# Designing a minibinder against a LuxR-type protein

The target is a *Peptoniphilus* protein containing a LuxR-type helix-turn-helix domain; the sequence shown may be only part of it.

Target sequence: MKVYVQIKEELLKKGIEQTCIENSFEIVETLTEDAILISDKIIDHKKQVTIFEDYRQAFLSTATVKLCRNVTVGELIKAIREANIGGKYIQKALEDSFIEFNQTKVEMGMLNARENILISKIIEGMSNREIGKALYLSEKTVKNNLTELYKKLNVKNRREIIKKCKFLLTENR

Starting binder, 79 residues: GVKVDKYDEYKLYVFEYVNLKPSEPKIFKVSKEEAKKVIEEAEGKENFFYWIPKIGGDPSIHVLFKEDGILKELILTKA

Here is the predicted structure of the unmutated complex.
């Protein structure tokens, strides 16, 4: 199998290349369609292994073969083999984090438009009074709506909404 | 509305959620106009919600909505 390594960090790149050589993979200097790409960013290539530094970026990414930097030799080899056959592979450490993130995404997808707007306004740092002004609601109505939202999301207060949901919404305005 | 005008072509991922897990995606390469139409149709669905994260500097459009009792997700990325 031909492997092309496009990693910005020099020591990580060399470590991956050496691991590939030791496991009878051919390191190539040109990315061809039949080569397996190992990279620190997603590009337009079918046989791709992506290494992430950030679990949020890994979760939100559409990549099918996902690793973090702290990857074992065995995990790297499995990822390469899955990428070669167009398969899916998510490193266990990432997969464990994704369970909670998927649950939050599903919970938010079951909320109505007002409820999702309230979450967005909380993450923006708006007070109940400010939210009321923006939505043409009394402060009491906002408080009551937030209390019901807390129950639906199984959280105690607005700080816990921020902890739970900000991960998904950081760049949604 | 959701602005779908940054690229001439997009890669569209379509997921369905079963038991809190996304399906294997259906993947399409679509024109800007097809992407706009898909998003406009989703905007009319129950529980429509979207966000636009930056992943490695390139923004992507993530959309959730409910259709026929099923939670669905669309992701539009640079083609």
């Amino acid at each position: 199998m031909k492997v092309y390594v496009q990693i910005k960090e020099e020591l990580l790149k060399k470590g991956i290349e050496q691991t590939c050589i030791e496991n009878s993979f051919e390191i190539v200097e040109t990315l061809t369609e039949d080569a397996i790409l190992i990279s620190d960013k997603i590009i337009d290539h079918k046989k791709q292994v992506t290494i992430f530094e950030d679990y949020r970026q890994a979760f939100l990414s559409t990549a099918t073969v996902k690793l973090c930097r702290n990857v074992t030799v065995g995990e790297l080899i499995k990822a390469i083999r899955e990428a070669n056959i167009g398969g899916k592979y998510i490193q266990k450490a990432l997969e464990d984090s994704f369970i909670e993130f998927n649950q939050t995404k599903v919970e938010m997808g079951m909320l109505n438009a007002r409820e999702n707007i309230l979450i967005s306004k909380i993450i923006e740092g708006m007070s109940n009074r400010e939210i009321g002004k923006a939505l043409y609601l009394s402060e009491k109505t906002v408080k009551n709506n937030l209390t019901e939202l807390y129950k639906k999301l199984n959280v105690k207060n607005r700080r816990e909404i921020i902890k739970k949901c900000k991960f998904l919404l950081t760049e949604n305005r | 509305g959701v602005k779908v005008d940054k690229y001439d072509e997009y890669k569209l991922y379509v997921f369905e959620y079963v038991n809190l897990k996304p399906s294997e995606p259906k993947i399409f390469k679509v024109s800007k106009e097809e992407a706009k139409k898909v998003i406009e149709e989703a905007e009319g669905k129950e529980n429509f919600f979207y966000w636009i994260p930056k992943i490695g500097g390139d923004p992507s459009i993530h959309v959730l909505f409910k259709e026929d009792g099923i939670l669905k997700e669309l992701i539009l990325t640079k083609a």

The site is formed by helices and loops, and includes target Leu60, the stretch from Lys105 to Leu111, and Leu168 near the chain's end. All structures and binding outcomes here come from evaluating computer models, not from measurement. Each mutation is made on the best design so far and compared with it.

## Tyr50Asn

Problem: Binder Tyr50, in strand 3, has no steady target contact. Is Tyr50Asn predicted to be a stronger or weaker binder than the starting design?

Solution: Much weaker, with no reliable pose. The tyrosine may support the binder's own fold, which a small polar residue could undermine.

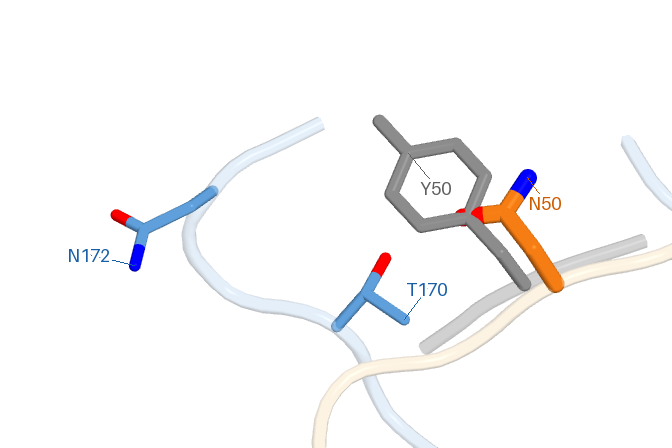
Tyr50Asn near target Thr170 and Asn172, with the old side chain gray, the new one orange and target residues blue. Dashes in these pictures mark polar contacts in a single prediction; some don't hold up in repeat predictions, and the text doesn't count them.

## Gly1Met

Problem: Binder Gly1 makes no lasting target contact. Can you say whether the binder is predicted to attach better after Gly1Met?

Solution: Yes, better, and the mutation is carried forward. Met1 makes no steady contact either, so any effect is presumably indirect. Binder Tyr13 moves from target Thr62 to Leu60, binder Phe15 joins it, and binder Pro22 meets target Asn102. Binder Glu24 loses its salt bridge to target Lys88.

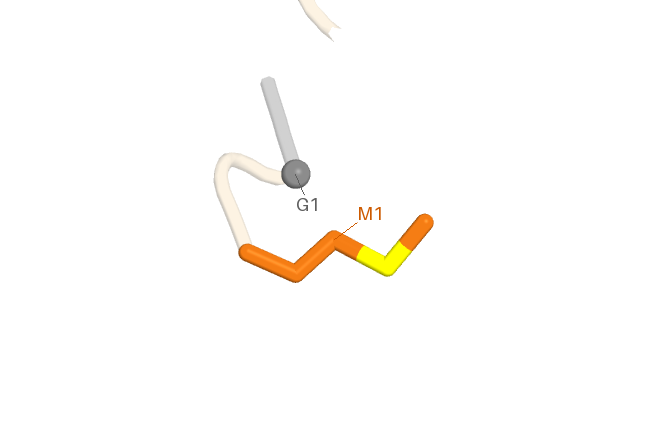
Gly1Met, with no target residue close enough to draw.

## Ile55Asn

Problem: Binder Ile55, in a loop, rests against target Arg56 and Gln57. Would dropping Ile55Asn from the panel mean missing a better predicted binder?

Solution: No, predicted binding declines. Asn55 only grazes target Gln57, Leu60 and Ser61. Binder Tyr13 and Phe15 both lose target Leu60, which may account for the decline.

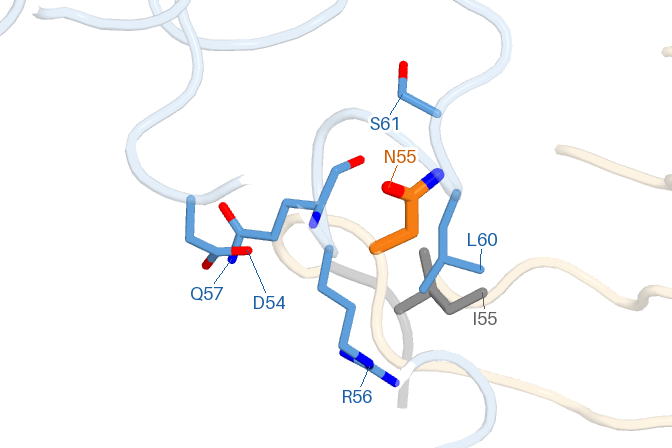
Ile55Asn with target Arg56, Gln57 and Leu60.

## Leu71Gln

Problem: Binder Leu71, in strand 5, lies against target Val106 and Gly109. Will Leu71Gln let the binder engage more strongly in the model?

Solution: No, about as strongly, so leucine stays. Gln71 hydrogen-bonds to the backbone of target Lys105, perhaps making up for the lost packing.

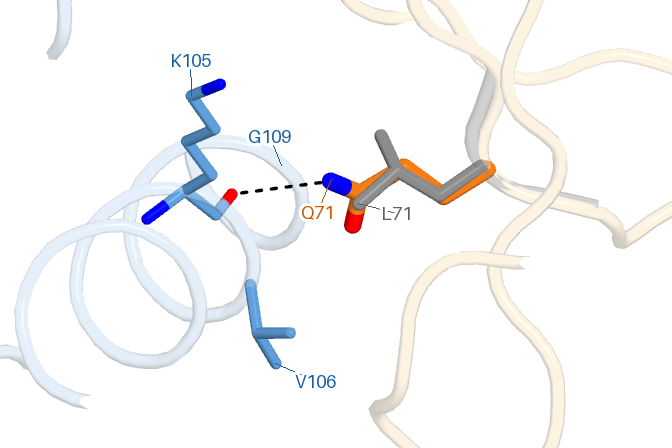
Leu71Gln with target Lys105, Val106 and Gly109.

## Leu64Glu

Problem: Binder Leu64, in strand 4, presses on target Lys105. Is the binder predicted to bind better with Leu64Glu?

Solution: No, far worse, and its placement becomes uncertain. Glutamate might seem a natural partner for lysine, but lysine also has a long hydrocarbon stem, which probably wants a nonpolar neighbour here.

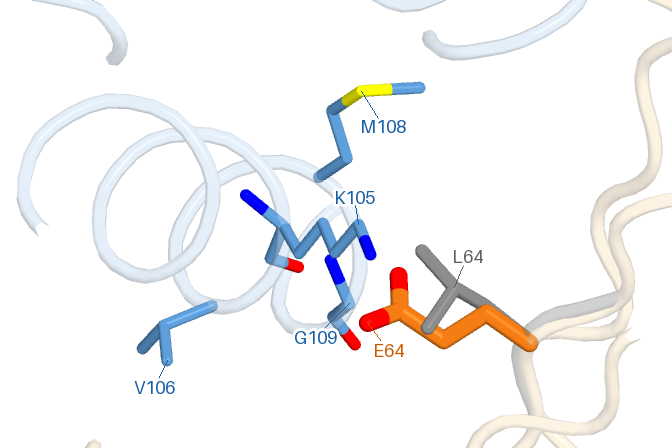
Leu64Glu laid onto the earlier pose, with target Lys105, Val106 and Met108.

## Glu73Lys

Problem: Binder Glu73, in strand 5, touches target Lys105 and forms a salt bridge with it. Is Glu73Lys a tighter or looser binder in the prediction?

Solution: Much looser, with no dependable pose. Reversing the charge likely turns attraction into repulsion.

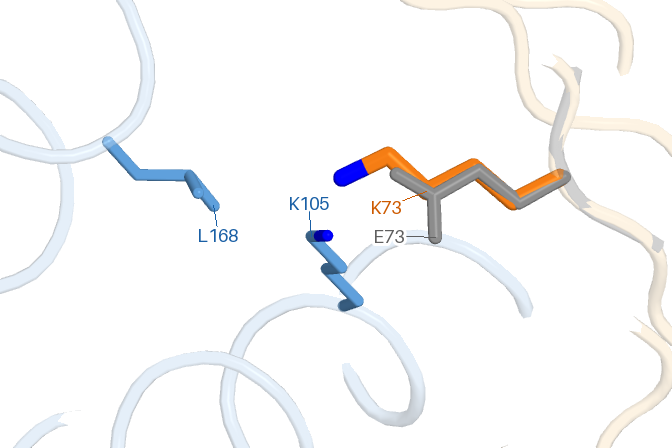
Glu73Lys laid onto the earlier pose, with target Lys105 and Leu168.

## Ile55Ala

Problem: Binder Ile55 still leans on target Arg56 and Gln57. Is Ile55Ala predicted to be stronger or weaker than the best design so far?

Solution: Neither, about on par, and it is not adopted. Ala55 just brushes target Arg56 and Thr170, while binder Trp51 trades contact with target Leu169 for Lys105 and Phe167. Isoleucine's packing seems dispensable, so losing it cannot alone explain the asparagine result.

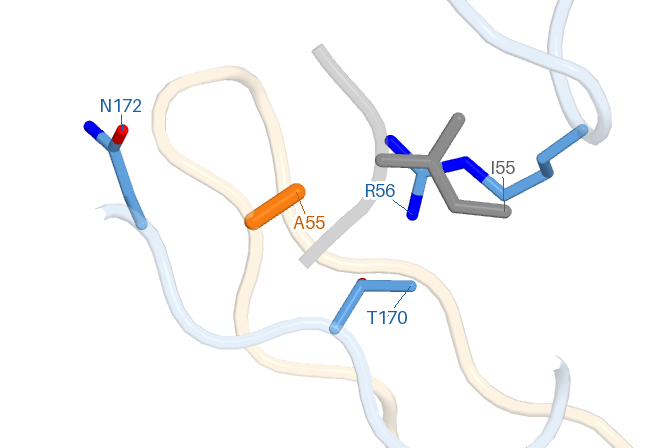
Ile55Ala, the old binder laid onto the new pose, with target Arg56 and Thr170.

## Tyr13Ile

Problem: Binder Tyr13, in strand 1, sits against target Leu60. After Tyr13Ile, would you expect the modelled binder to attach better?

Solution: No, it attaches far less well in the model, with no convincing pose. Isoleucine is hydrophobic, but may lack the ring's reach and broad face.

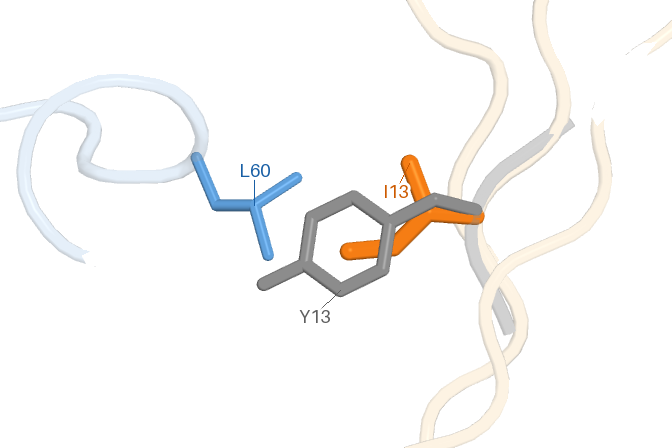
Tyr13Ile laid onto the earlier pose, with target Leu60.

## Pro22Thr

Problem: Binder Pro22, in a loop, touches target Asn102. If we drop Pro22Thr, do we miss a better predicted binder?

Solution: No, predicted binding falls sharply and the docking is uncertain. Proline restricts the backbone and may hold this loop in shape.

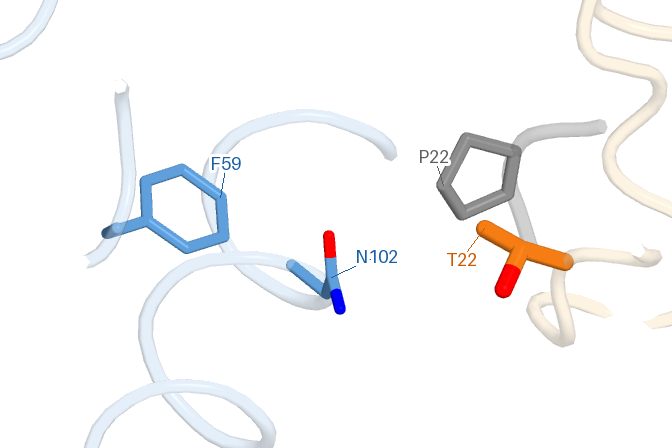
Pro22Thr with target Phe59 and Asn102.

## Leu64Arg

Problem: Binder Leu64 lies along target Lys105. Will Leu64Arg bring stronger predicted engagement?

Solution: No, far weaker, without a trustworthy pose. Both charges now fare badly here, suggesting that the position needs nonpolar packing.

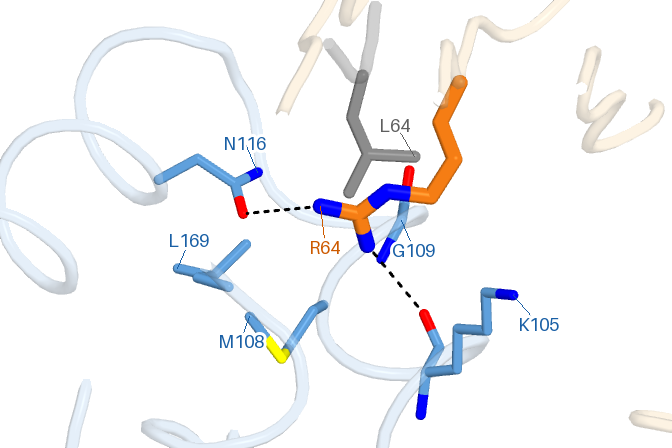
Leu64Arg with target Lys105, Met108 and Leu169.

## Trp51His

Problem: Binder Trp51, in strand 3, covers target Leu168 and Leu169 and hydrogen-bonds to the Leu168 backbone. Is predicted binding better with Trp51His?

Solution: No, far worse, and no clear pose emerges. Histidine is probably too small and polar for this hydrophobic patch.

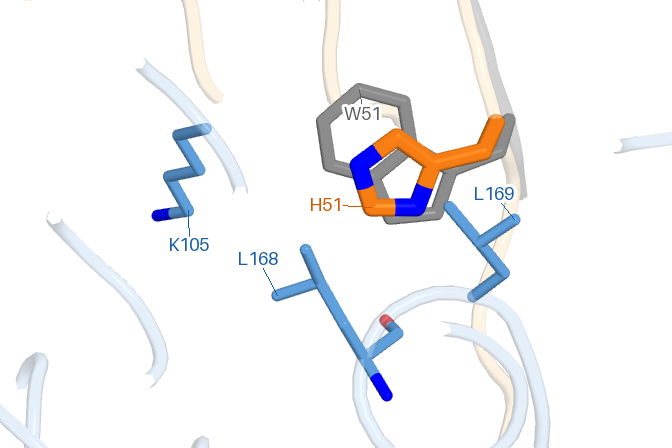
Trp51His laid onto the earlier pose, with target Lys105, Leu168 and Leu169.

## Ile55His

Problem: Binder Ile55 contacts target Arg56 and Gln57. Relative to the best design so far, is Ile55His predicted to be tighter or looser?

Solution: Neither; predicted affinity is about the same, so isoleucine stays. His55 makes only glancing contact with target Arg56 and Glu171. Since this polar residue is tolerated, polarity alone does not explain asparagine's decline either.

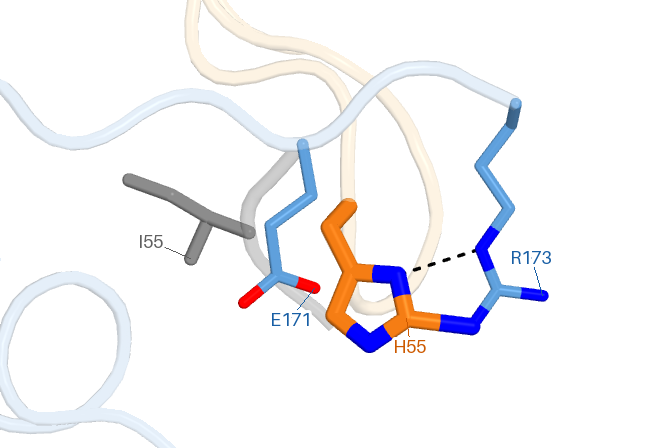
Ile55His, the old binder laid onto the new pose, with target Glu171 and Arg173.

## Pro53Met

Problem: Binder Pro53, in a loop, rests on target Thr170. Is Pro53Met a stronger or weaker predicted binder?

Solution: Neither, roughly level, and proline remains. Met53 reaches target Arg56 instead, and binder Tyr17 gains hydrogen bonds to target Asn102 and Lys105, while binder Lys54 loses its backbone bond to target Arg56. Gains and losses may cancel.

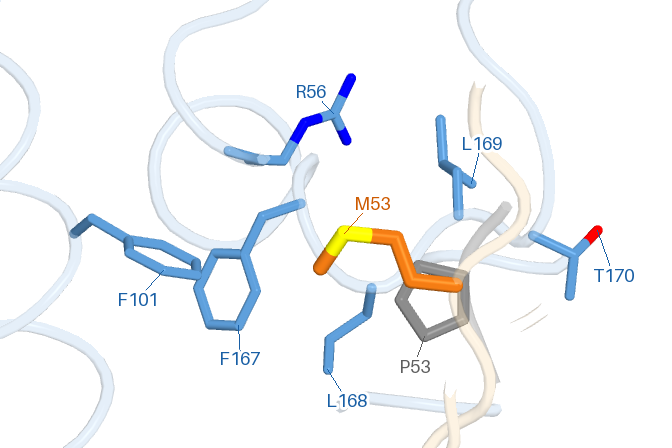
Pro53Met with target Arg56, Leu168 and Thr170.

## Pro22Gly

Problem: Binder Pro22 sits against target Asn102. Can you tell whether Pro22Gly is predicted to improve attachment?

Solution: No, predicted attachment is far poorer, with no settled pose. Like threonine, glycine gives up proline's ring, which again points to a need for a stiff loop.

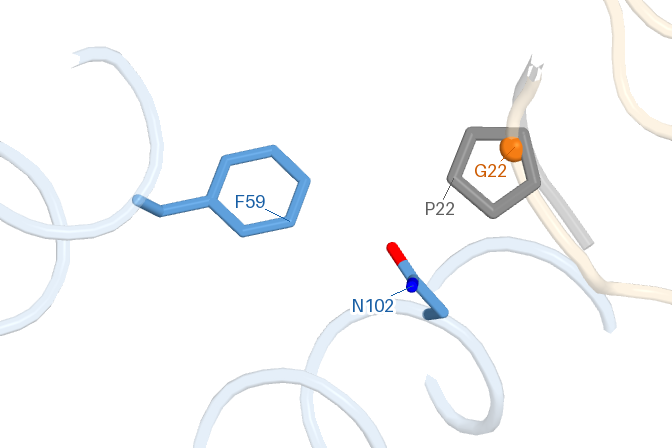
Pro22Gly laid onto the earlier pose, with target Phe59 and Asn102.

## Lys6Phe

Problem: Binder Lys6, in a loop, has no steady partner on the target. Would dropping Lys6Phe mean missing a better predicted binder?

Solution: Yes, keep it; it is predicted to bind better and joins Gly1Met. Phe6 has no steady partner either, and the contacts do not explain the gain.

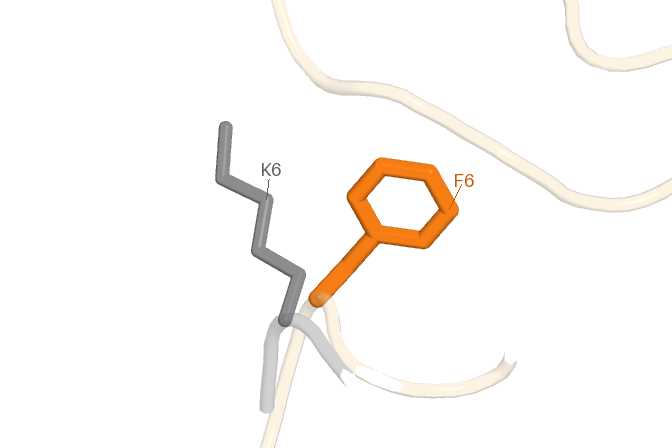
Lys6Phe, with no target residue close enough to draw.

## Asn47His

Problem: Binder Asn47, in a loop, hydrogen-bonds to the backbone of target Gly109. Will Asn47His let the modelled binder engage more strongly?

Solution: Yes, more strongly in the model, and it is carried forward. His47 keeps that bond, adds one to the backbone of target Leu111, and lays against Gly109. Glycine leaves the backbone exposed, which likely suits a flat ring able to form hydrogen bonds. Shifts elsewhere, including a bond from binder Tyr17 to target Asn102, may contribute.

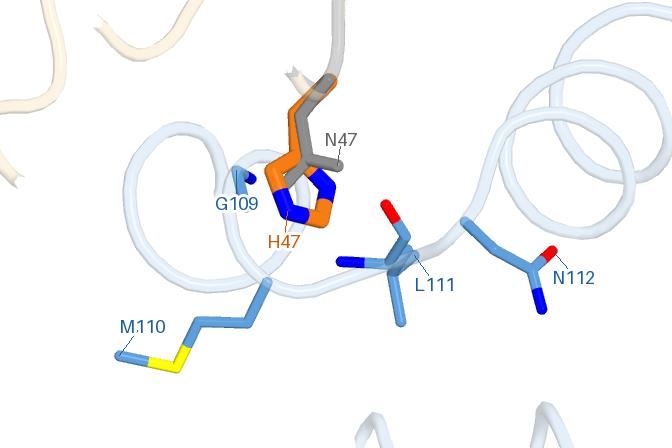
Asn47His with target Gly109, Met110 and Leu111.

## Ile75Trp

Problem: Binder Ile75, in strand 5, meets target Leu60. Is the binder predicted to bind better with Ile75Trp?

Solution: No, far worse. Trp75 spreads over target Leu60, Ser61 and Thr62, but binder Tyr13 and Phe15 lose Leu60, and Phe15 also loses target Phe59. The bulky ring seems to displace its neighbours.

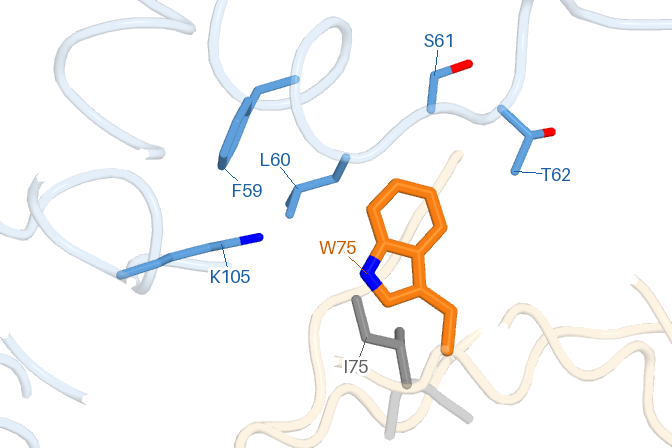
Ile75Trp with target Phe59, Leu60, Ser61 and Thr62.

## Trp51Phe

Problem: Binder Trp51 now touches target Lys105, Phe167 and Leu168. Is Trp51Phe predicted to be tighter or looser than the best design so far?

Solution: Looser, so tryptophan stays. Phe51 retains target Phe167 and Leu168 but not Lys105, although binder Tyr17 gains a hydrogen bond to that lysine. Together with the steeper drop for histidine, this suggests that both ring size and hydrophobicity matter.

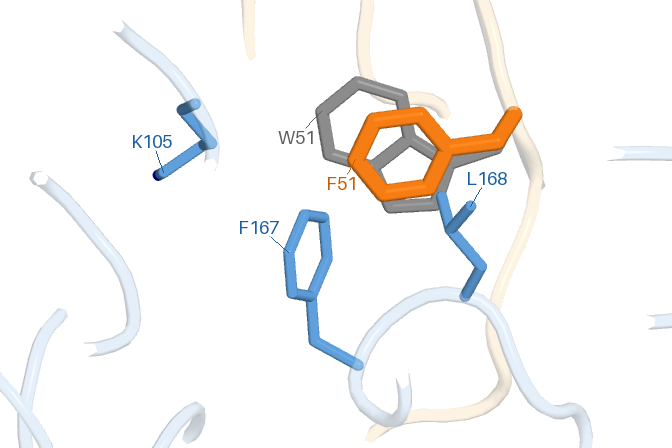
Trp51Phe with target Lys105, Phe167 and Leu168.

## The resulting design

The best design overall is Gly1Met/Lys6Phe/Asn47His. It is predicted to bind far better than the start, with a confidently modelled interface.

Final sequence: MVKVDFYDEYKLYVFEYVNLKPSEPKIFKVSKEEAKKVIEEAEGKEHFFYWIPKIGGDPSIHVLFKEDGILKELILTKA

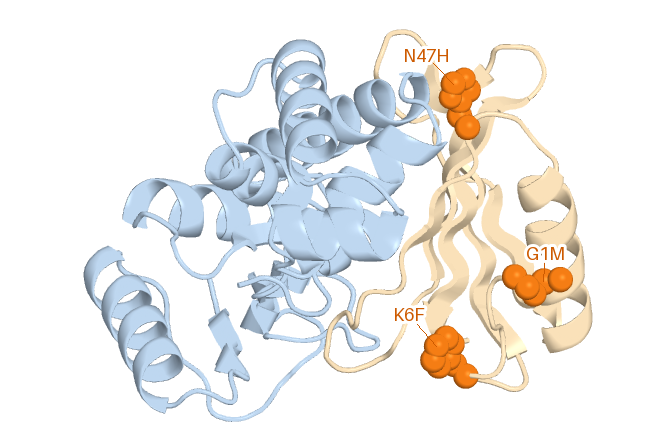
The final complex, target pale blue and binder pale orange, with side chains that differ from the start as orange spheres.

## What this target wants

The predictions favor surrounding target Lys105 with a nonpolar residue at binder position 64, an acid at 73 and a large aromatic at 51, where tryptophan also covers target Phe167 and Leu168. At target Leu60 they favor the binder rings Tyr13 and Phe15 beside a modest hydrophobe at 75. Binder Pro22 suits target Phe59 and Asn102, and binder His47 suits the backbone of target Gly109 and Leu111. Binder Tyr17, Leu20 and Phe49 add contacts but are untested.

Binder positions 53, 55 and 71 allow some variation, though asparagine at 55 is disfavored. The predictions argue against charge at binder position 64, lysine at 73, extra bulk at 75, smaller side chains at 13 and 51, and replacing Pro22. They also favor keeping binder Met1, Phe6 and Tyr50, although none holds a steady contact with the target.